# Shaping a nanobody against a gammaproteobacterial orphan protein

Let us begin with the surface the nanobody covered. Our target, an orphan protein from Gammaproteobacteria, offered a loop bearing neighbouring tryptophans and a helical face where hydrophobic side chains lay beside polar and charged ones. Every structure and outcome here was computed, and none came from a binding experiment.

Target sequence: MKIELKLLIIFCTCYALPSHAWWLVSTNTTAALTSANADVSDKAHNEWLTKRFSKQHQQLMPIVAVADMFFSCNQVRASDKVDYKLNYLITEMDKNILAEKLAACLAEDSMKSDVALNFGLFGCFHQQLAHLSKVEREQKMLLVKKSVSALSREERQKSFTQCVTQQSIHYLK

Starting nanobody: QLQLVESGGGLVQAGGSMRLSCAASRNILLWYVGWHRQAPGKQRELVAKIRVVSPDYADSVKGRFTISRDNTKNTVYLQMNSLKVEDTAVYYCAAGLLYDSTPYWGQGTQVTVSS

Modelled complex:
């Protein structure tokens, strides 16, 4: 019984251990020894930032989520003629105005709807692709939209929460 | 639930090329996907990874290995060129929707590079 049995045993005994290591482990040989430290260091750094700014992070998460939803919704429905940048919605716009804009853009869909959840995911992934050219980003966003439709609601909720958690760290002062 | 099936492994001479495939039972474009390998007596190591965009590689394989995908077939590939004896390992495909949760693993495919 080969590596998969060992992995199953490891997974059973390691639920209290960092499961993220499978993806964030080093991509170079020299850093394999230091990448376990670098991956731990990146996680430790993010945890340190979150602990240091935990109140600010908790306050930012709903703002970031609403901004993602409105940004994406407005790109599709054009409820407001202004082409807002996502950073502006998060850092500069009044929170009550942002919430009102989202509600207007969603129209009959609630903020708890699948439609709002999808808009949130699209907004968050759009930011992850912001470094691409406009043409490349638009092409990738079509694939993202198709792929989101293949996720269950529970999968979409978890993915959005993780995305917003990481996105919000970017805005800590 | 996700099933991953690797194929394409086998015996190849040093300096040769080989392409591994990882067929997924569903769309994994938004998933964190990686190729890992484990040589006898060594720890499993990530050699290539991809999500939506921006593939990345372990230094030991940069310039020789290429990860890519065909989203119409839900398949991820590892093109391995300029193979070395040190590349001999069981290669595993891994995919997870979240980077901090237990991924799904394939069964592995043996790659043997002879001198």
């Amino acid at each position: 019984m080969k590596i998969e049995l060992k992995l199953l045993i490891i997974f059973c005994t390691c639920y209290a251990l960092p499961s993220h290591a499978w993806w964030l482990v080093s991509t170079n040989t020299t850093a394999a020894l230091t990448s376990a430290n670098a991956d731990v260091s990146d996680k430790a750094h993010n945890e340190w930032l979150t602990k240091r700014f935990s109140k600010q992070h908790q306050q930012l998460m709903p703002i970031v989520a609403v901004a993602d939803m409105f940004f994406s919704c407005n790109q599709v429905r054009a409820s407001d003629k202004v082409d807002y940048k996502l950073n502006y919605l998060i850092t500069e716009m009044d929170k009550n105005i942002l919430a009102e804009k989202l509600a207007a853009c969603l129209a009959e869909d609630s903020m708890k709807s699948d439609v709002a959840l999808n808009f949130g995911l699209f907004g968050c992934f759009h930011q992850q692709l912001a470094h691409l050219s406009k043409v490349e980003r638009e092409q990738k966003m079509l694939l993202v939209k198709k792929s989101v439709s293949a996720l269950s609601r529970e999968e979409r909720q978890k993915s959005f929460t993780q995305c917003v958690t990481q996105q919000s760290i970017h805005y800590l002062k | 639930q996700l099933q991953l099936v690797e194929s394409g492994g086998g015996l190849v001479q040093a300096g040769g090329s080989m392409r591994l495939s990882c067929a997924a039972s569903r769309n994994i474009l938004l998933w964190y996907v990686g190729w890992h390998r484990q040589a006898p007596g060594k720890q499993r190591e990530l050699v290539a990874k991809i999500r939506v965009v921006s593939p990345d590689y372990a230094d030991s394989v940069k310039g020789r290995f290429t990860i890519s995908r065909d989203n119409t077939k839900n398949t991820v590939y590892l093109q391995m060129n300029s193979l070395k004896v040190e590349d001999t390992a069981v290669y595993y495909c891994a995919a997870g929707l979240l980077y901090d949760s237990t991924p799904y693993w394939g069964q592995g495919t043996q790659v043997t590079v002879s001198s």

Numbering ran sequentially along each chain, without an antibody scheme. At the outset, the binder's CDR1 lay against the helix around target Ser147, while CDR2 reached target Phe125 and Leu129. CDR3 stretched from target Glu155 and Gln162 to Trp22 and Trp23, which the binder's framework also touched. Each round altered the current lead, meaning the best design up to then.

## 1. L29F

The CDR1 mutation L29F was predicted to be highly advantageous and became the current lead. Leucine had rested on target Leu143 and Ser147; phenylalanine kept both and added Val144. A broad aromatic ring probably covered this largely hydrophobic stretch of helix more fully.

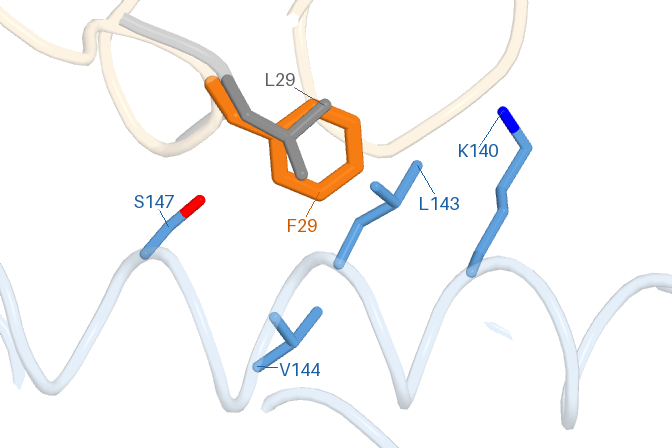
L29F is shown with the old side chain in gray, the new one in orange, and target Lys140, Leu143, Val144 and Ser147 in blue. These views use one predicted model apiece and draw its polar contacts as dashes; a bond that most other predictions lack is treated as absent in the text.

## 2. L98F

In CDR3, L98F was predicted to be damaging, so leucine stayed. It had touched target Lys158 and Gln162, and the ring reached Glu155 and Ser159 as well. Although binder Asp100 gained a salt bridge to target Lys158, binder Arg26 lost its own to Glu155. Perhaps the extra bulk disturbed this polar neighbourhood.

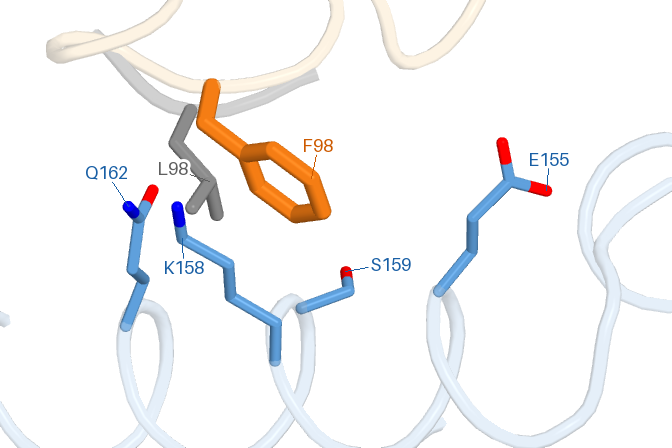
L98F appears beside target Glu155, Lys158, Ser159 and Gln162.

## 3. G34Y

The prediction for G34Y, in CDR1, was damaging, and it was dropped. Glycine had only grazed target Trp22, and tyrosine found no lasting partner. The binder shifted, its Tyr32 leaving the target tryptophans and its His36 losing a hydrogen bond to the Trp22 backbone. There was apparently little room for a ring.

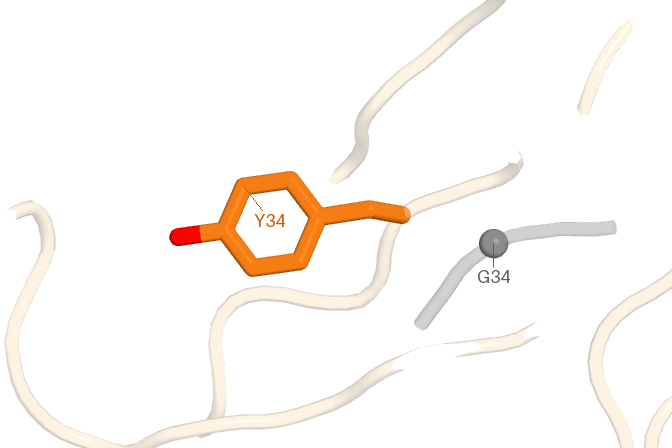
G34Y is shown with no target residue near enough to draw.

## 4. Y99K

Y99K, in CDR3, was predicted to be tolerated, with no real change, and was not kept. Lysine preserved the backbone hydrogen bond to target Trp22 and the packing on Trp23, but gave up tyrosine's interactions with Gln162 and Gln166. Those seemed dispensable in this setting.

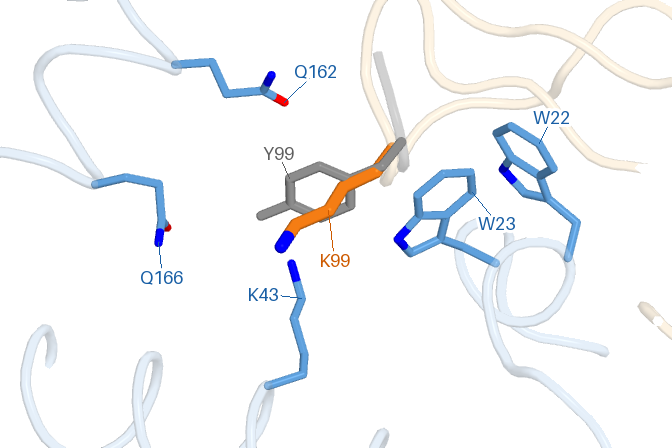
Y99K is drawn with target Trp22, Trp23, Gln162 and Gln166.

## 5. D100T

Next door, D100T came out as tolerated in the prediction, leaving the current lead in place. Aspartate had touched target His20 and hydrogen-bonded to Gln162, whereas threonine held no consistent contact. The binder moved, loosening its hold on the tryptophan loop while its Val53 met target Leu129 and its Leu97 met target Lys158. Gains and losses may have cancelled.

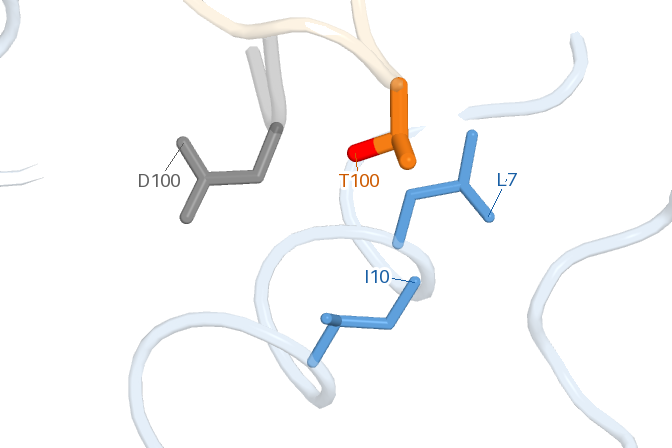
D100T is shown near target Leu7 and Ile10, with the old binder laid onto the new pose.

## 6. N27G

Back in CDR1, N27G was predicted to be damaging and was set aside. Asparagine had both leaned on target Ser147 and hydrogen-bonded to it; glycine did neither. That loss was the likeliest cause, though glycine may also have loosened the loop.

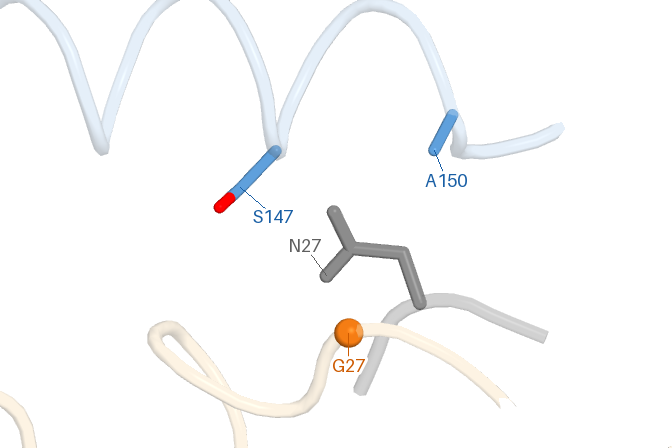
N27G appears with target Ser147 and Ala150.

## 7. Y32I, D56S and L98F

Together, Y32I, D56S and L98F were predicted to be damaging, and the set was discarded. In CDR1, Ile32 kept tyrosine's contact with target Trp22 but lost Trp23. In CDR2, Ser56 gave up a faint contact with target Asp39. In CDR3, Phe98 kept target Lys158 and exchanged Gln162 for Glu155 and Ser159.

The binder shifted, and its Arg26 again lost the salt bridge to target Glu155. That echo of round 2 made Phe98 a suspect, although the blame could not be apportioned.

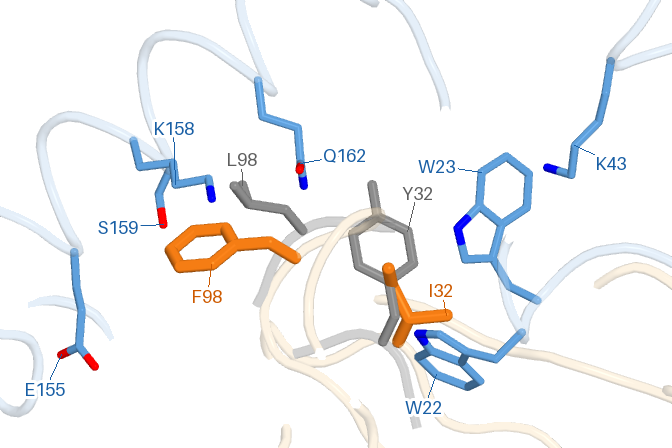
L98F and Y32I are shown with target Trp22, Trp23, Glu155, Lys158, Ser159 and Gln162.

## 8. W31F, Y32I and L98D

The combination of W31F, Y32I and L98D was predicted to be highly advantageous and became the current lead. In CDR1, Trp31 had brushed target Leu151 and Glu155, while phenylalanine brushed only Leu151. Binder Ile32 kept target Trp23 and released Trp22. Binder Asp98 stayed against target Gln162 but left Lys158.

Elsewhere, the binder's framework Asp59 gained hydrogen bonds to the backbone of target Ser26 and Asn28. Smaller side chains may have let the nanobody settle better, but no single mutation could claim the credit.

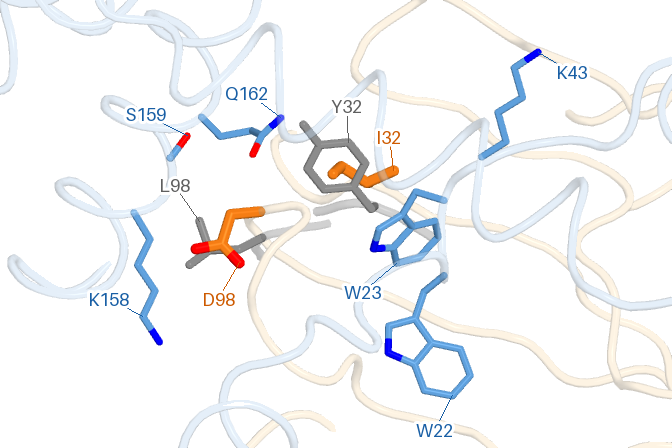
L98D and Y32I are drawn among target Trp22, Trp23, Lys158, Ser159 and Gln162.

## 9. Y99F

Removing a CDR3 hydroxyl through Y99F was predicted to be tolerated, without benefit, so tyrosine remained. Either ring lay against target Trp23, Trp48 and Gln162, and the backbone hydrogen bond to Gln162 persisted. The hydroxyl appeared to add little.

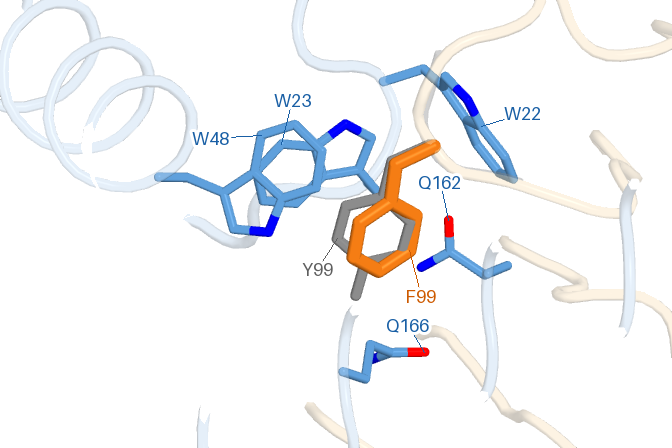
Y99F sits among target Trp22, Trp23, Trp48, Gln162 and Gln166.

## 10. D100S

D100S, also in CDR3, was predicted to be neutral and was not carried forward. By now aspartate only skimmed target Trp48 and Arg52, and serine only skimmed His20. Exchanging such marginal contacts presumably mattered little.

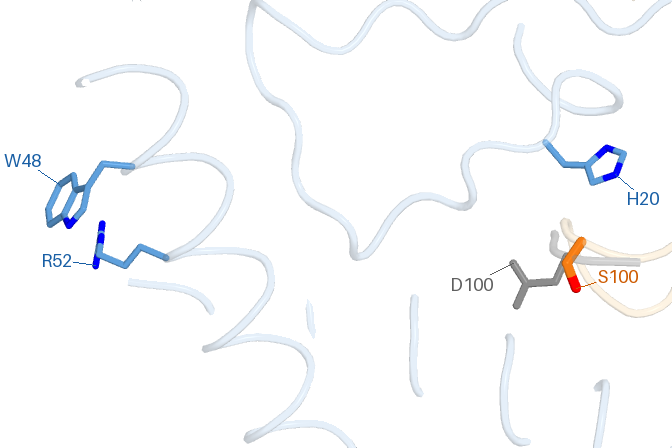
D100S is shown with target His20, Trp48 and Arg52.

## 11. A58V

In CDR2, A58V was computed to be tolerated, and the current lead stood. Alanine had lightly touched target Val25 and Ser26, valine just Val25. Binder Asp59 lost its hydrogen bonds to the target backbone, while binder His36 gained packing on target Trp23. Those bonds seemed either modest in value or replaceable.

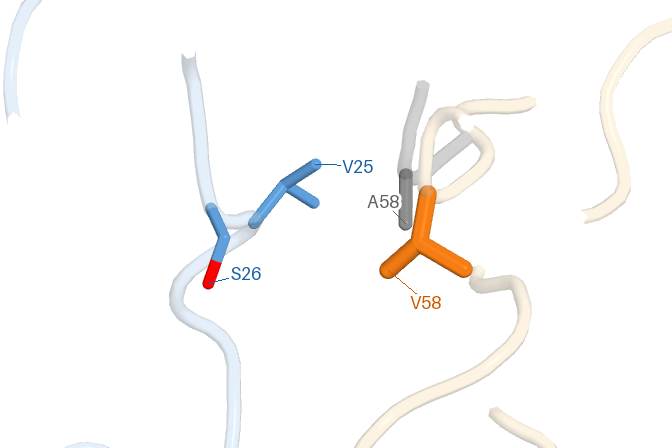
A58V appears next to target Val25 and Ser26.

## 12. F29M

F29M was predicted to be severely damaging, and CDR1 kept its phenylalanine. Methionine still reached target Leu143 and Ser147 but missed Val144. A flexible hydrophobic chain was apparently a poor substitute for a rigid, flat ring.

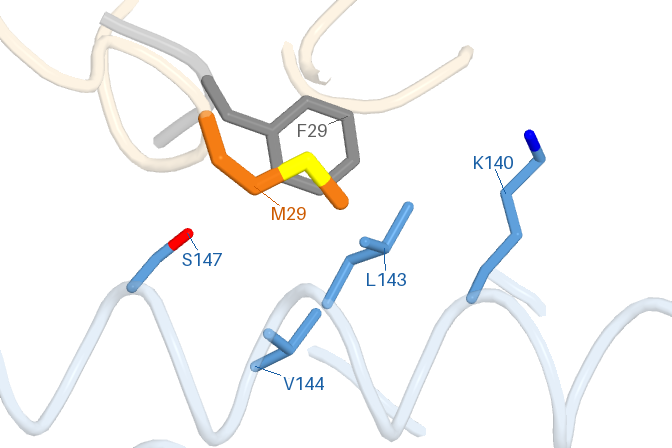
F29M is drawn against target Lys140, Leu143, Val144 and Ser147.

## 13. D100Y

The much bulkier D100Y was predicted to be tolerated, but brought no gain and was not adopted. Tyrosine lay on target Leu17, replacing aspartate's glancing contacts with Trp48 and Arg52. With threonine and serine also neutral, this CDR3 position looked permissive.

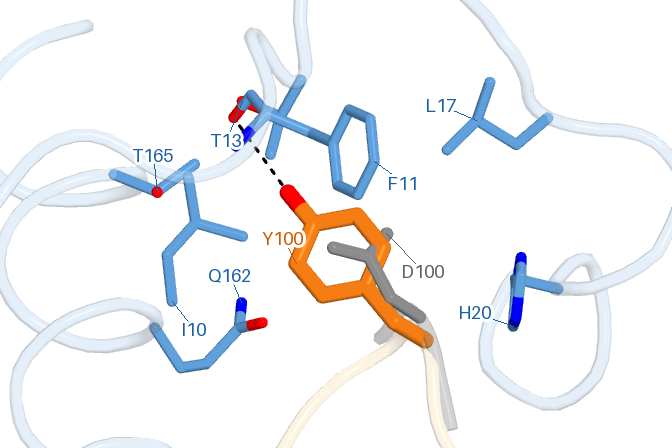
D100Y is shown with target residues including Leu17, His20 and Gln162.

## 14. F29L

Restoring the starting residue with F29L was predicted to be severely damaging, so phenylalanine stayed. This time leucine touched target Leu143, Val144 and Ser147, just as the ring had, although binder Asp59 lost its hold on target Asn28. Merely reaching Val144 therefore could not explain phenylalanine's advantage; how closely the ring fitted the helix probably mattered more.

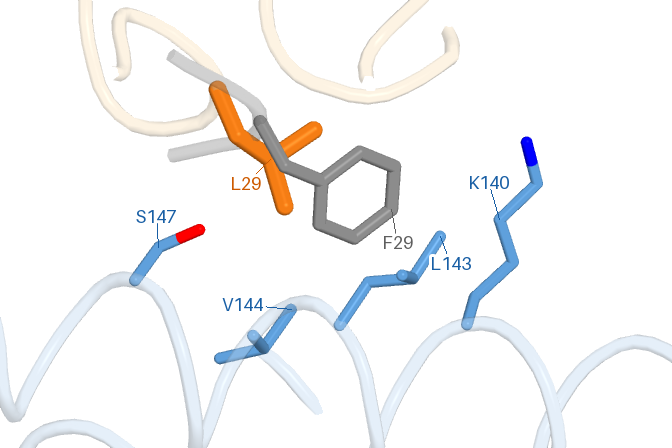
F29L appears with target Lys140, Leu143, Val144 and Ser147.

## 15. I32V

Trimming a carbon from CDR1 with I32V was predicted to be damaging, and isoleucine was retained. Both side chains rested on target Trp23, so the contacts did not explain the difference. Valine may simply have filled the space less well.

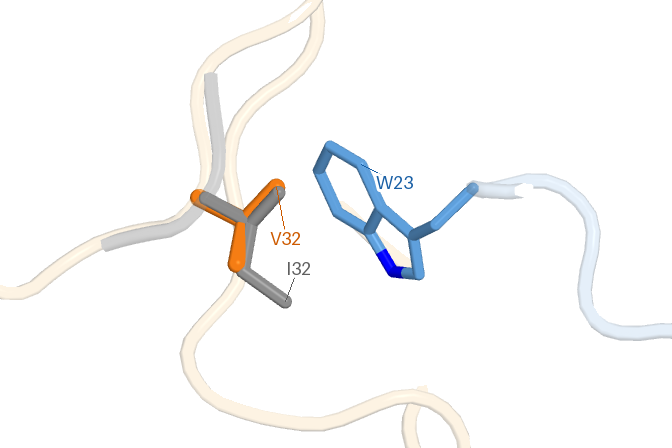
I32V is shown beside target Trp23.

## 16. R51S

In CDR2, R51S was predicted to be advantageous and became the current lead. Arginine had by then only fleeting contact with target Gln128, Gln162, Cys163 and Gln166, and serine had no stable partner. Binder Leu30 gained packing on target Leu151, and binder Val52 a backbone hydrogen bond to target Lys140, though binder Val53 left target Leu129. Removing a long, poorly paired charged side chain may have helped its neighbours settle.

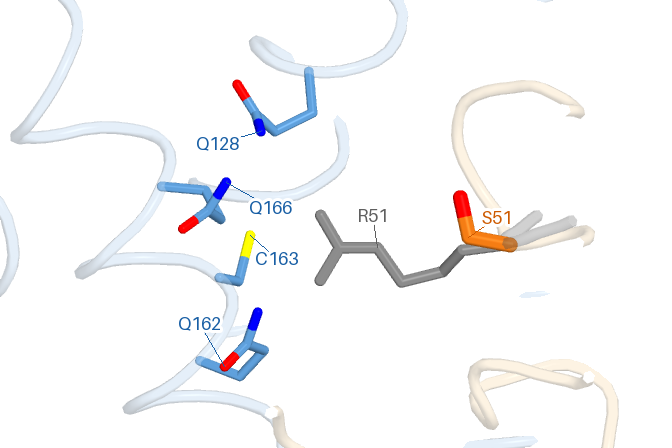
R51S is drawn with target Gln128, Gln162, Cys163 and Gln166.

## What this target wanted

The best design overall came from round 16. It carried L29F, W31F, Y32I, R51S and L98D, was predicted to be far better than the start, and had a confidently modelled interface.

Final nanobody: QLQLVESGGGLVQAGGSMRLSCAASRNIFLFIVGWHRQAPGKQRELVAKISVVSPDYADSVKGRFTISRDNTKNTVYLQMNSLKVEDTAVYYCAAGLDYDSTPYWGQGTQVTVSS

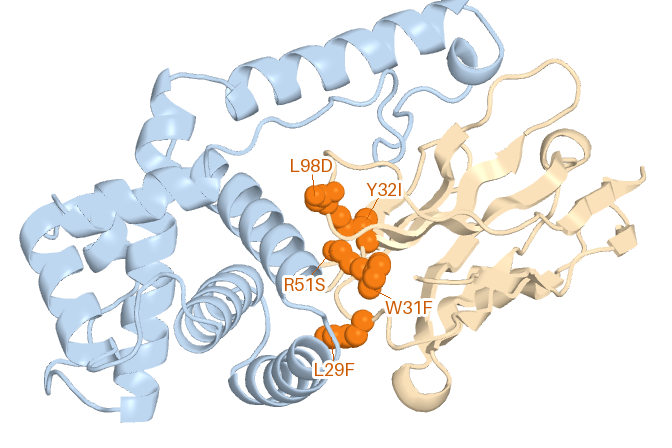
The whole final complex shows the target in pale blue and the binder in pale orange, with side chains that differ from the start as orange spheres.

So what did the predictions favor? Above all, they favored phenylalanine at binder position 29, against target Lys140, Leu143, Val144 and Ser147. They also preferred a hydrogen-bonding asparagine to glycine at 27, isoleucine to valine at 32 beside the tryptophan loop, and a small serine to arginine at 51. Binder Phe31 and Asp98 were supported only as part of a combination.

Other binder residues carried the modelled interface without being varied. Leu30 lay on the hydrophobic helical face, Arg26 paired with target Glu155, and His36 and Lys49 hydrogen-bonded to the tryptophan loop's backbone while Leu46, Ala94 and Pro103 packed around that loop. Binder positions 58, 99 and 100 accepted every substitution tried, though all variants at 99 kept contact with target Trp23.

The predictions argued against leucine or methionine at binder position 29, tyrosine in place of Gly34, and phenylalanine at 98 beside the target's polar residues. They favored an aromatic ring where it met the hydrophobic helix, and gave no reward for bulk alone.